Designing an antibody Fv against a halobacterial Hth domain

The target is a helix-turn-helix (Hth) domain-containing protein from Halobacteria, and the sequence used may be just one domain of it.

Target sequence: MPRERNEESGKYTERYPPDTFVTALEELSGAATTQEVADEVGCAYRTAFAKLSELEDAGEITSRTVGNAYLWHPVSAE

The site centres on a helix running from basic R46, past F49 and A50, to acidic E54, E56 and D57. Beside it lie strands carrying S63 and Y70, and an N-terminal loop that includes R3, Y12 and R15.

Starting Fv: VH: QVQLVQSGAEVAKPGTSVKLSCKASGYNFDHYSYQWVKQRPGQGLEWIGTIIIENGKTGYAQKFQGKATLTADKSSKTVYMHLSSLASEDSAVYYCARQHSFVPTGFNYWGQGTSVTVSS VL: DIVMTQSHLSMSTSLGDPVSITCKASQDIDDYLAWYQQKPGQSPRRLIYSASDRRIGVPDRFTGSGAGTDFTFTISSVQAEDLAVYYCQQVYSLPYTFGGGTKLEIK

Backbone model:
């Protein structure tokens, strides 16, 4: 769902379906900064950061610091 | 999985001190700031202070400056709170909690709480 | 310090009914607001962050809205397990102050 559509709708439905942020990482070739994910999803930076952090806490992805940004990527299983 | 495990209950005499601990599990201990929160019986939540693990910097609510001191040990993934000059008003449950250091969204994980009882 | 005010100390509702809890900030905090649920004898649990974003696993009946100084937390259909004290908190600037809490009771 585009960022503008989501904000304007103000709807009470799930703003981000399950897998939204995992799918965004896959679309970005499996690794991306928070800003790149936010742009892909069409959401605020803080939202992307929080959702990616939830995935990391669940063990689905991990991150490392690159300069002043986090680079998010799948847990190495391949 | 993320878990914050706090040290056991404390009973202390007025004028003494106590050091509480909070051991974190999970990845990337250095990415977080750790918070301490006070709750007296039947009362609300009161923020005490924070420690940023990456650089060791601390911040305190004015009420707790001089009362609480926060430290951390990166190797054991443990944060500590030292409470000095204990008085009856320090009797409370103390929670540790964590938040990402640079993107504040609130405290996403909390410890189970440590009860401190100050009795004469 | 930014003062967070929850005007109602308690609210009574019936199972299945909606309820809304308000929170006012003493200054503009943008959307840097979180809502917590604390059940008796338990640690607080963050339900909402950034004013309106739900934590993964939080049921759809919990919603948050607002920005600036006026914020609302709504349970669309209260369940028995929702009996708790609800706190707002600003994370805009130190010290990260909490509201006084609103206790939800069932009639």
């Amino acid at each position: 769902m585009p960022r503008e559509r989501n904000e304007e709708s103000g709807k009470y439905t799930e703003r981000y379906p399950p897998d939204t942020f995992v799918t965004a990482l896959e679309e970005l070739s499996g690794a991306a900064t928070t800003q790149e994910v936010a742009d892909e999803v069409g959401c605020a930076y803080r939202t992307a950061f929080a959702k990616l952090s939830e995935l990391e806490d669940a063990g689905e992805i991990t991150s490392r610091t690159v300069g002043n940004a986090y680079l998010w990527h799948p847990v190495s299983a391949e | 999985q993320v878990q914050l495990v706090q040290s056991g209950a404390e009973v202390a005499k007025p004028g003494t001190s106590v050091k509480l601990s909070c051991k974190a599990s999970g990845y990337n201990f250095d990415h977080y700031s750790y918070q301490w929160v006070k709750q007296r019986p039947g009362q609300g939540l009161e923020w005490i202070g924070t420690i940023i693990i990456e650089n060791g910097k601390t911040g305190y609510a004015q009420k707790f400056q001089g009362k609480a001191t926060l430290t951390a040990d990166k190797s054991s993934k443990t944060v500590y709170m030292h409470l000095s000059s204990l008085a009856s008003e320090d009797s409370a449950v103390y929670y540790c909690a964590r938040q990402h250091s640079f993107v504040p969204t609130g405290f996403n994980y909390w410890g189970q709480g440590t009860s401190v009882t100050v009795s004469s | 310090d930014i003062v967070m005010t929850q005007s109602h100390l308690s609210m009574s509702t019936s199972l299945g009914d909606p309820v809304s809890i308000t929170c006012k900030a003493s200054q503009d905090i943008d959307d840097y607001l979180a809502w917590y649920q604390q059940k008796p004898g338990q640690s607080p649990r963050r339900l909402i962050y950034s004013a309106s974003d739900r934590r993964i696993g939080v049921p759809d009946r919990f919603t948050g809205s607002g920005a600036g100084t006026d914020f609302t937390f709504t349970i669309s259909s209260v369940q028995a397990e929702d009996l708790a004290v609800y706190y707002c908190q600003q994370v805009y600037s130190l010290p990260y102050t909490f509201g006084g809490g609103t206790k939800l009771e069932i009639k």

Numbering is sequential along each chain. Binder residues are always marked heavy or light, and unmarked residues are the target's. All structures and outcomes here are computed, with each mutation's effect inferred from a predicted complex, not measured.

At the start, heavy CDR-H3 lies along the helix, with heavy R98 pairing with D57. Light D31 and light Y32 meet R46, and light CDR-L2 touches T47, K51 and E54. Each trial is built on and compared with the working design, the best one so far.

Trial 1 makes heavy H31R, heavy F102R, light A51V and light D53Q, and the predicted association is strongly favored over the starting design. Heavy H31 hydrogen bonds to Y70 and packs against it. The longer, charged arginine keeps the packing and instead bonds to S63 and forms a salt bridge with E56. Light Q53 trades a hydrogen bond to T47 for one to the T13 backbone, and rests on Y16 and T47. Heavy R102 only grazes N68, and light V51 makes no steady contact. The pose also shifts, so no single mutation can take the credit. All four carry forward.

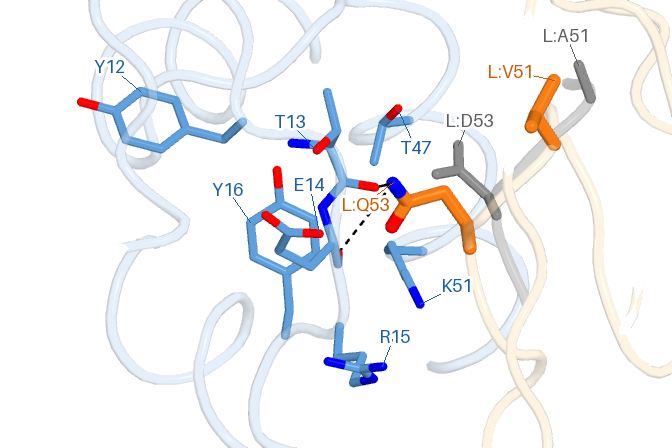
Light D53Q and light A51V near Y12, T13, Y16 and T47, with old side chains gray, new ones orange and target residues blue. Dashes in these pictures mark polar contacts in a single prediction; only those that persist from model to model count as bonds in the text.

Trial 2, heavy R98K with light Y32M, is predicted to bind much more loosely. Lysine keeps the charge but loses the salt bridge to D57, perhaps for lack of arginine's reach. Methionine only brushes R46, where the flat tyrosine ring packed against it. Either loss could matter, and neither mutation is kept.

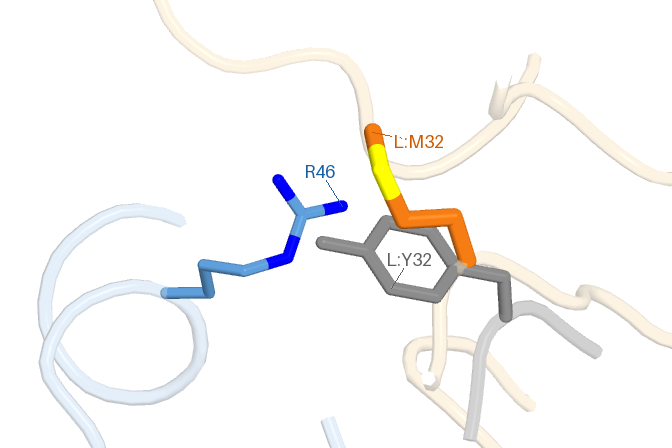
Light Y32M beside target R46.

For trial 3, heavy R98S with light Y32P, the prediction is a large drop in affinity. The model cannot place the binder with confidence, so the new contacts are unknown. Serine has no charge to offer D57, and proline has no aromatic face for R46. The working design stands.

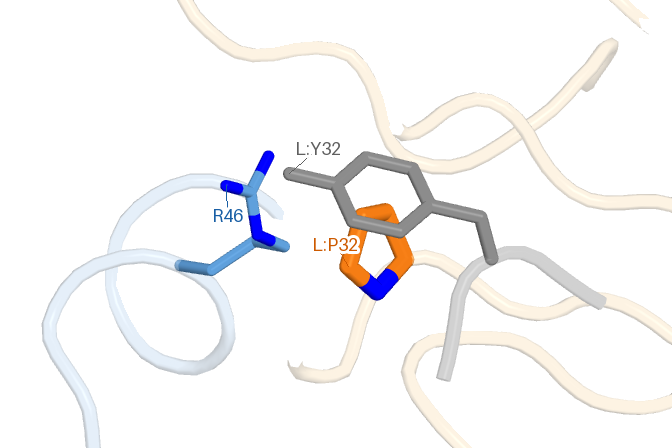
Light Y32P with target R46.

In trial 4, heavy T105L leaves predicted affinity about unchanged. Threonine sits at the edge of contact with R46 and A50, and leucine packs against both. Meanwhile light Q53 loses its bond to the T13 backbone, which may offset the extra packing. Threonine stays.

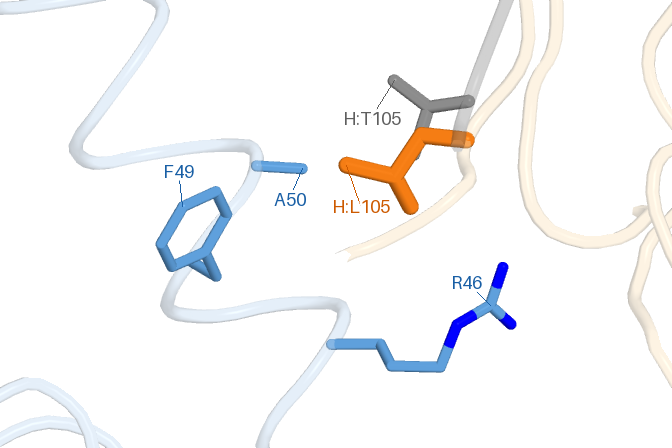
Heavy T105L among R46, F49 and A50.

Trial 5, heavy T105W, is predicted to be strongly affinity-lowering. Tryptophan packs on R46 and A50 and hydrogen bonds to the R46 backbone, while the light Q53 bond to T13 again disappears. These contacts do not explain the drop, though the indole may be too bulky for a spot that tolerates leucine. It is not kept.

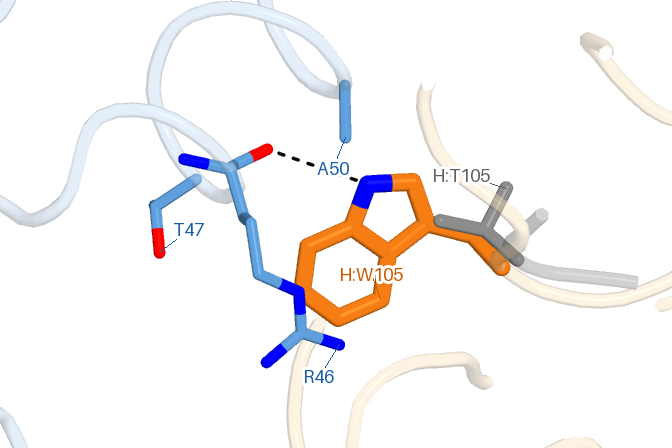
Heavy T105W next to R46, T47 and A50.

With heavy R31K, heavy I53L, heavy P104G and light Q53D, trial 6 is expected to bind far less strongly than the working design. Heavy K31 and heavy G104 retain their predecessors' contacts, and heavy L53 remains off the target. Light D53 pairs with R15 and bonds to T47, but gives up glutamine's backbone bond and packing, and the pose shifts. That exchange or a floppier CDR-H3 could be responsible. All four are dropped.

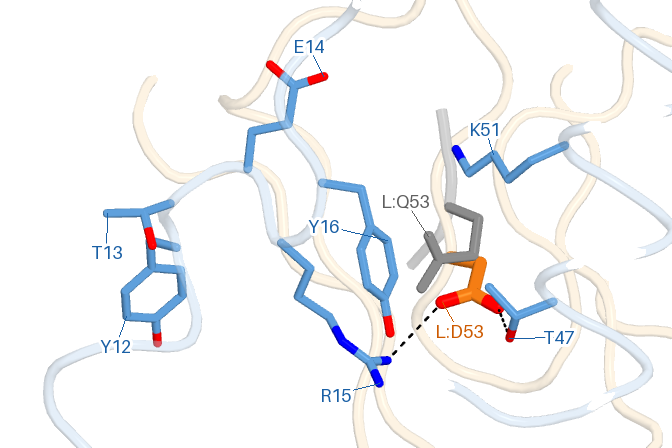
Light Q53D near T13, R15, Y16 and T47.

For the binder carrying light R54V, in trial 7, the predicted association is favored over the working design. The arginine sat close to R15, positive against positive. Valine keeps the packing on R15 and the backbone bond to K51, so relief of repulsion is a likely reason for the gain. Although light Q53 loses its T13 bond, CDR-L1 now engages the N-terminal loop: light D30 bonds to Y12, and light D31 pairs with R3 and packs on Y12. The mutation joins the working design.

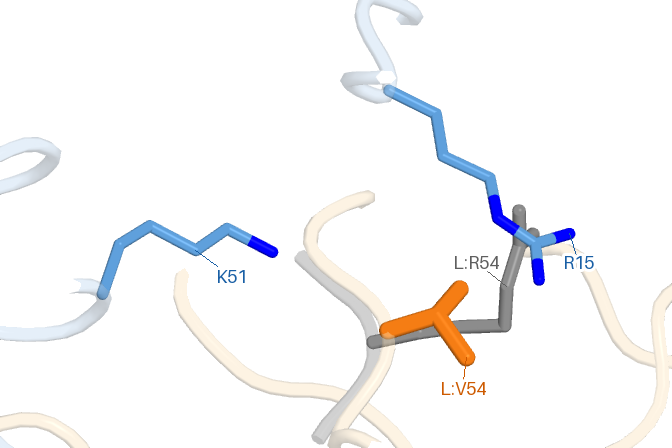
Light R54V with R15 and K51.

Trial 8, light Y32H, is modelled to bind about as tightly as the working design. Histidine packs on R46 as tyrosine does and adds a hydrogen bond, to no net benefit. Either flat ring seems to suit the arginine, and tyrosine stays.

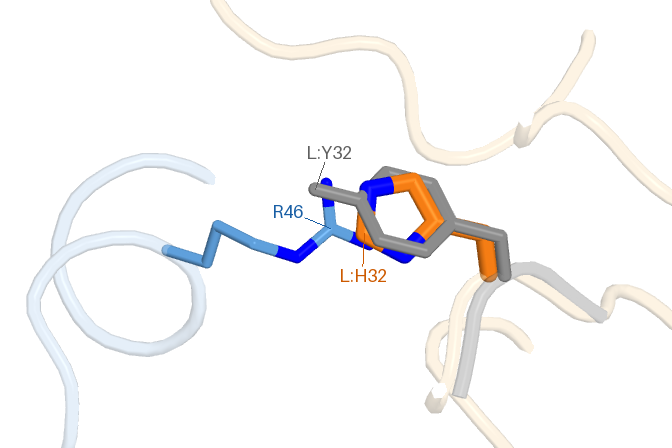
Light Y32H alongside target R46.

Trial 9 combines heavy R98K, heavy R102P, light D30G and light Y32R, and is predicted to reduce affinity sharply. No reliable pose emerges. In the working design heavy R102 now bonds to the N68 backbone and packs on Y70, which proline could hardly reproduce. The set also removes the side chain that bonds to Y12, replaces the arginine at D57 and puts a positive charge by R46. None of it is kept.

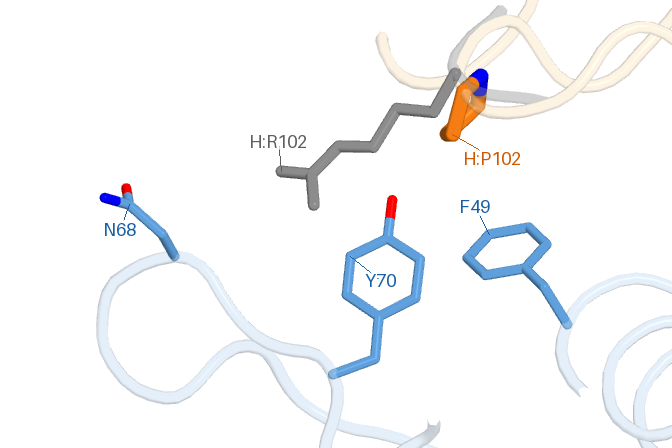
Heavy R102P laid onto the earlier design's pose, with F49, N68 and Y70.

In trial 10, heavy P104A decreases predicted affinity. The backbone hydrogen bond to R46 survives, so the contacts offer no explanation. Proline restricts the backbone and may hold CDR-H3 in a useful shape. It remains in place.

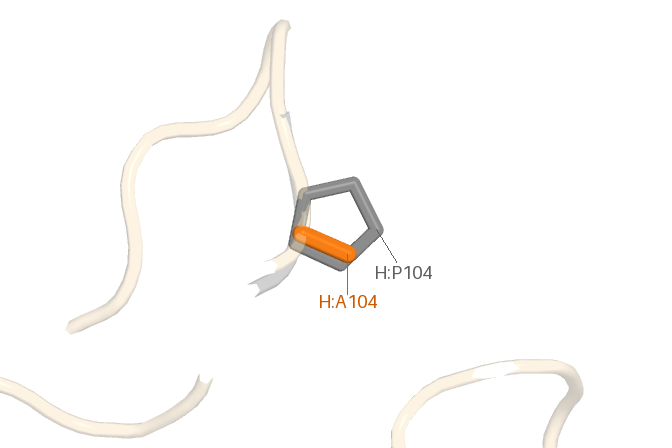
Heavy P104A, with no target residue close enough to be drawn.

Trial 11, with heavy R102D, light S50A, light R55Y and light I56T, is predicted to lower affinity greatly. Heavy D102 bonds to Y70 but loses the packing there and the bond to N68. Light Y55 gains packing on E54, while light T56 exchanges packing on E54 and L55 for another hydrogen bond to E54. The light S50 backbone bond to R3 goes, as do contacts from light V51 and light G66 to Y12 and from light S52 to R3. A looser hold on the N-terminal loop may contribute, and the set is discarded.

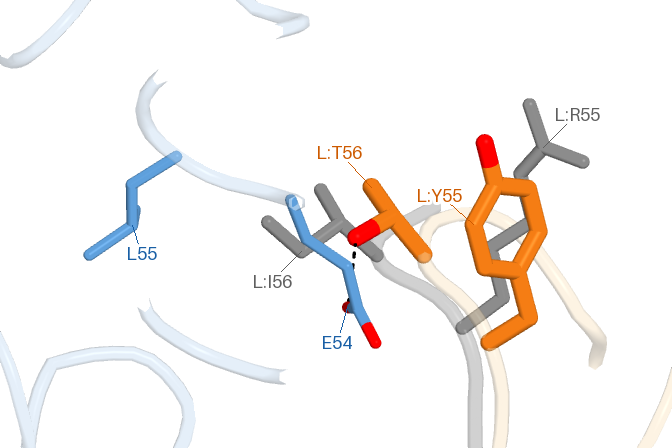
Light I56T and light R55Y by E54 and L55.

Trial 12 makes heavy V103T, light D30Y, light D31N and light I56M, and the variant is expected to bind far less strongly. Its pose is too uncertain to read. Neutral asparagine cannot replace light D31's salt bridges to R3 and R46, and threonine puts a hydroxyl where heavy V103 packed on R46 and F49. The other mutations alter residues touching Y12, E54 and L55, so the cause is unresolved. The working design is unchanged.

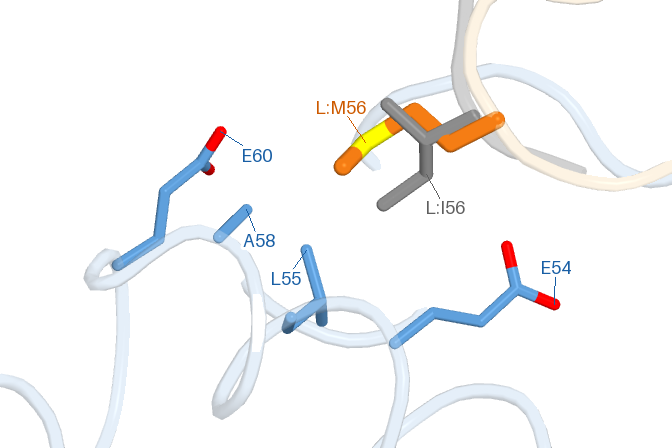
Light I56M near E54, L55, A58 and E60.

With heavy T105I and light R55A, in trial 13, the predicted association is favored over the working design. Isoleucine packs on A50, a small nonpolar patch that threonine only grazed, and heavy N108 gains a hydrogen bond to D57. Light position 55 hardly touches E54 before or after. The packing is a plausible contributor, but leucine also packed there without benefit, and neither mutation is tested alone. Both carry forward.

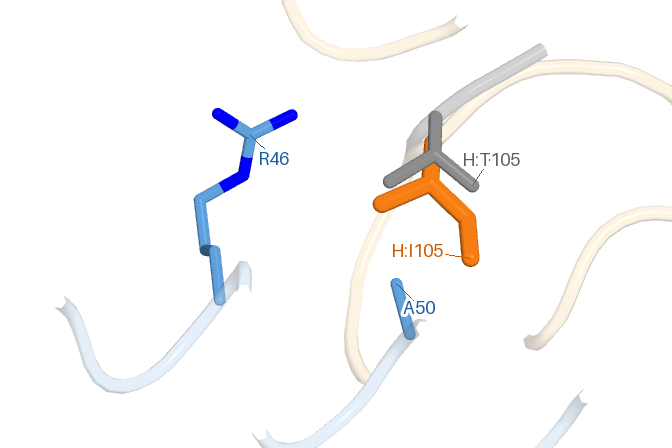
Heavy T105I beside R46 and A50.

Trial 14, light V51A, is predicted to bind more loosely. Valine by now packs on Y12, and the smaller alanine makes no steady contact. Light S50 and light S52 also lose their bonds to R3, and light S52 its packing on T13, which suggests that valine helps seat CDR-L2 against the N-terminal loop. Valine stays.

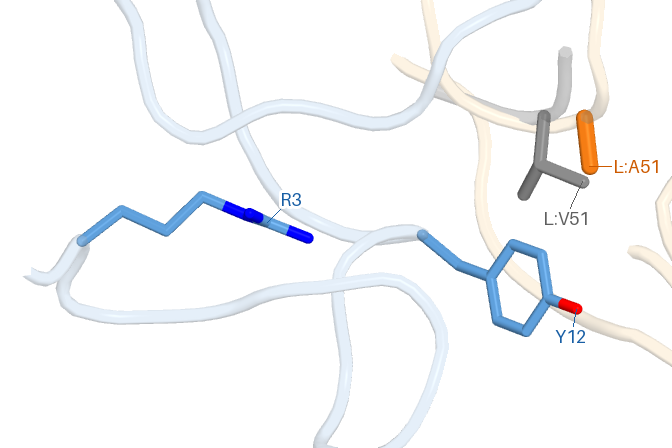
Light V51A with R3 and Y12.

For trial 15, with heavy Y32R, light Y32F, light S50R and light S52V, the computed effect is a large loss of affinity. The model settles on no dependable pose. Valine lacks the hydroxyl of light S52, a residue that bonds to R3 and the E14 backbone, and light R50 brings positive charge toward R3 and R46. The tyrosine changes, near D57 on heavy and R46 on light, cannot be judged separately. Nothing carries forward.

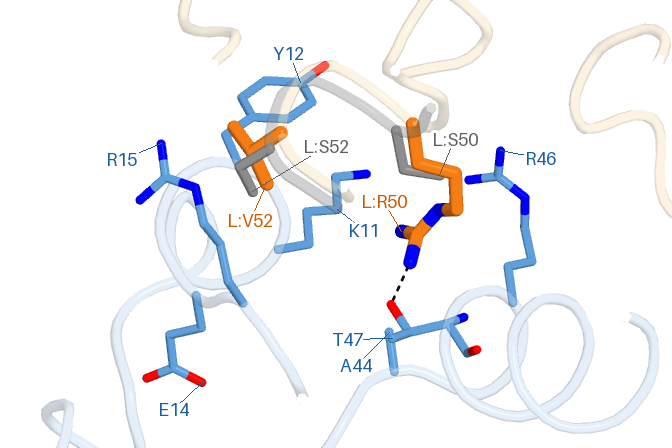
Light S52V and light S50R near Y12, E14, R15 and R46.

In trial 16, heavy I105Y with light Q53P greatly decreases predicted affinity. Tyrosine packs on F49 as well as A50, but brings a large ring to the position where tryptophan fared poorly. Light Q53 had been bonding to the backbone of E14 and Y16, whereas proline only packs on E14 and T47. Light D30 and light D31 also release Y12 and R3. Both mutations are dropped.

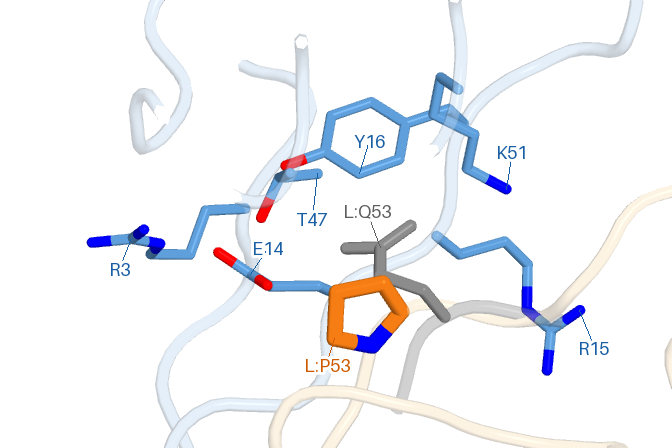
Light Q53P among E14, R15, Y16 and T47.

Trial 17, with heavy R98Y, heavy Y109R, light D31I and light Q53Y, is predicted to be strongly affinity-lowering. The heavy chain swap moves the D57 salt bridge to heavy R109 and leaves heavy Y98 a hydrogen bond, while heavy V2 and heavy N108 lose D57. Light I31 packs on Y12 and R46 but cannot form salt bridges, though light D30 picks one up with R46. Light Y53 keeps some packing without glutamine's backbone bonds, and heavy P104 loses its bond to R46. The new contacts apparently fail to compensate, and the set is not kept.

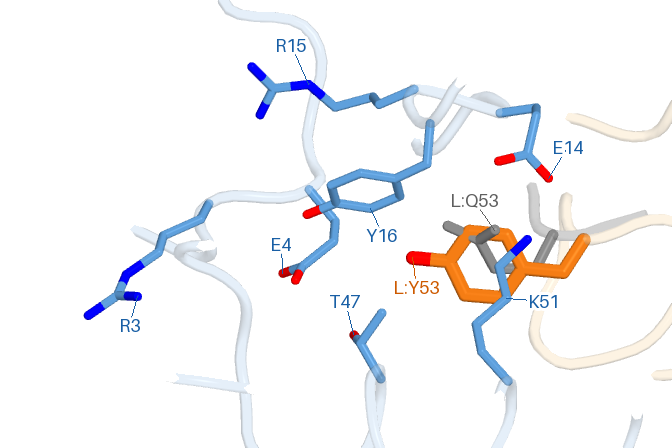
Light Q53Y near E14, Y16, T47 and K51.

Trial 18 makes heavy I105F, light Y49F, light Q53R and light I56A, and is expected to bind much less strongly than the working design. No trustworthy pose results. Light F49 lacks the hydroxyl for bonding to K51 and E54, and light R53 adds positive charge near R15 and K51. Light A56 offers little to pack on P18 and L55, and heavy F105 puts a ring by A50. Any of these could contribute, and none is kept.

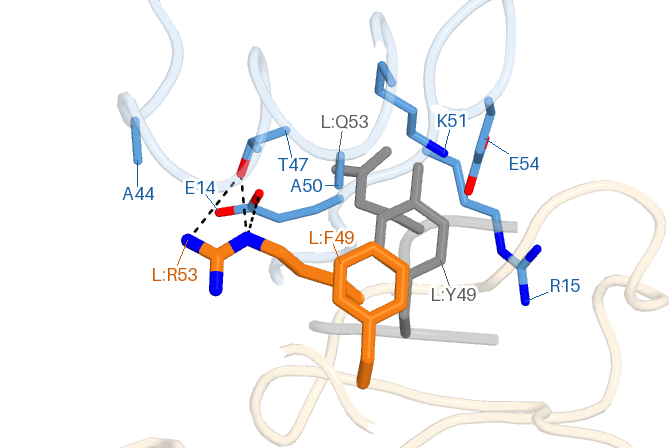
Light Q53R and light Y49F near R15, A50, K51 and E54.

The best design overall comes from trial 13. It carries heavy H31R, F102R and T105I, and light A51V, D53Q, R54V and R55A. Its modelled interface is confident, and it is predicted to bind far better than the start.

Final Fv: VH: QVQLVQSGAEVAKPGTSVKLSCKASGYNFDRYSYQWVKQRPGQGLEWIGTIIIENGKTGYAQKFQGKATLTADKSSKTVYMHLSSLASEDSAVYYCARQHSRVPIGFNYWGQGTSVTVSS VL: DIVMTQSHLSMSTSLGDPVSITCKASQDIDDYLAWYQQKPGQSPRRLIYSVSQVAIGVPDRFTGSGAGTDFTFTISSVQAEDLAVYYCQQVYSLPYTFGGGTKLEIK

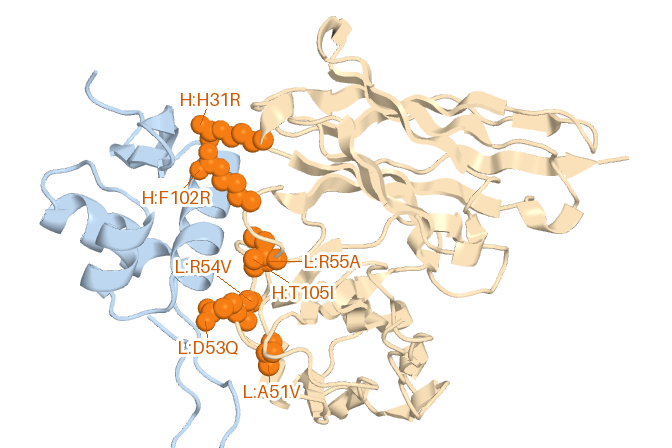
The whole final complex, with the target pale blue, the binder pale orange and side chains that differ from the start as orange spheres.

The predictions favor a binder that matches the charges along the helix while holding the N-terminal loop. Heavy R31 and heavy R98 meet acidic E56 and D57, and light R46 pairs with E54. Target R46 takes an acid at light 31 and a flat ring, tyrosine or histidine, at light 32. In CDR-H3, proline is preferred to alanine at heavy 104, heavy V103 packs on F49, and heavy R102 reaches N68 and Y70. Over A50, heavy 105 suits a moderate side chain such as isoleucine.

In and around CDR-L2, the clearest preferences are valine at light 51 against Y12 and uncharged valine at light 54 against R15. The favored design also uses light S52 and light Q53 to hydrogen bond to the loop's backbone, light Y49 to bond to K51 and E54, and light I56 to pack on P18 and L55, although these are only ever changed in combinations.

The predictions argue against positive charge facing R15 and against large aromatics at heavy 105, most directly tryptophan. Every variant replacing heavy R98, light D31 or light Q53 also fares much worse, always alongside other mutations. An added contact does not by itself bring a predicted gain, as leucine at heavy 105 and histidine at light 32 show.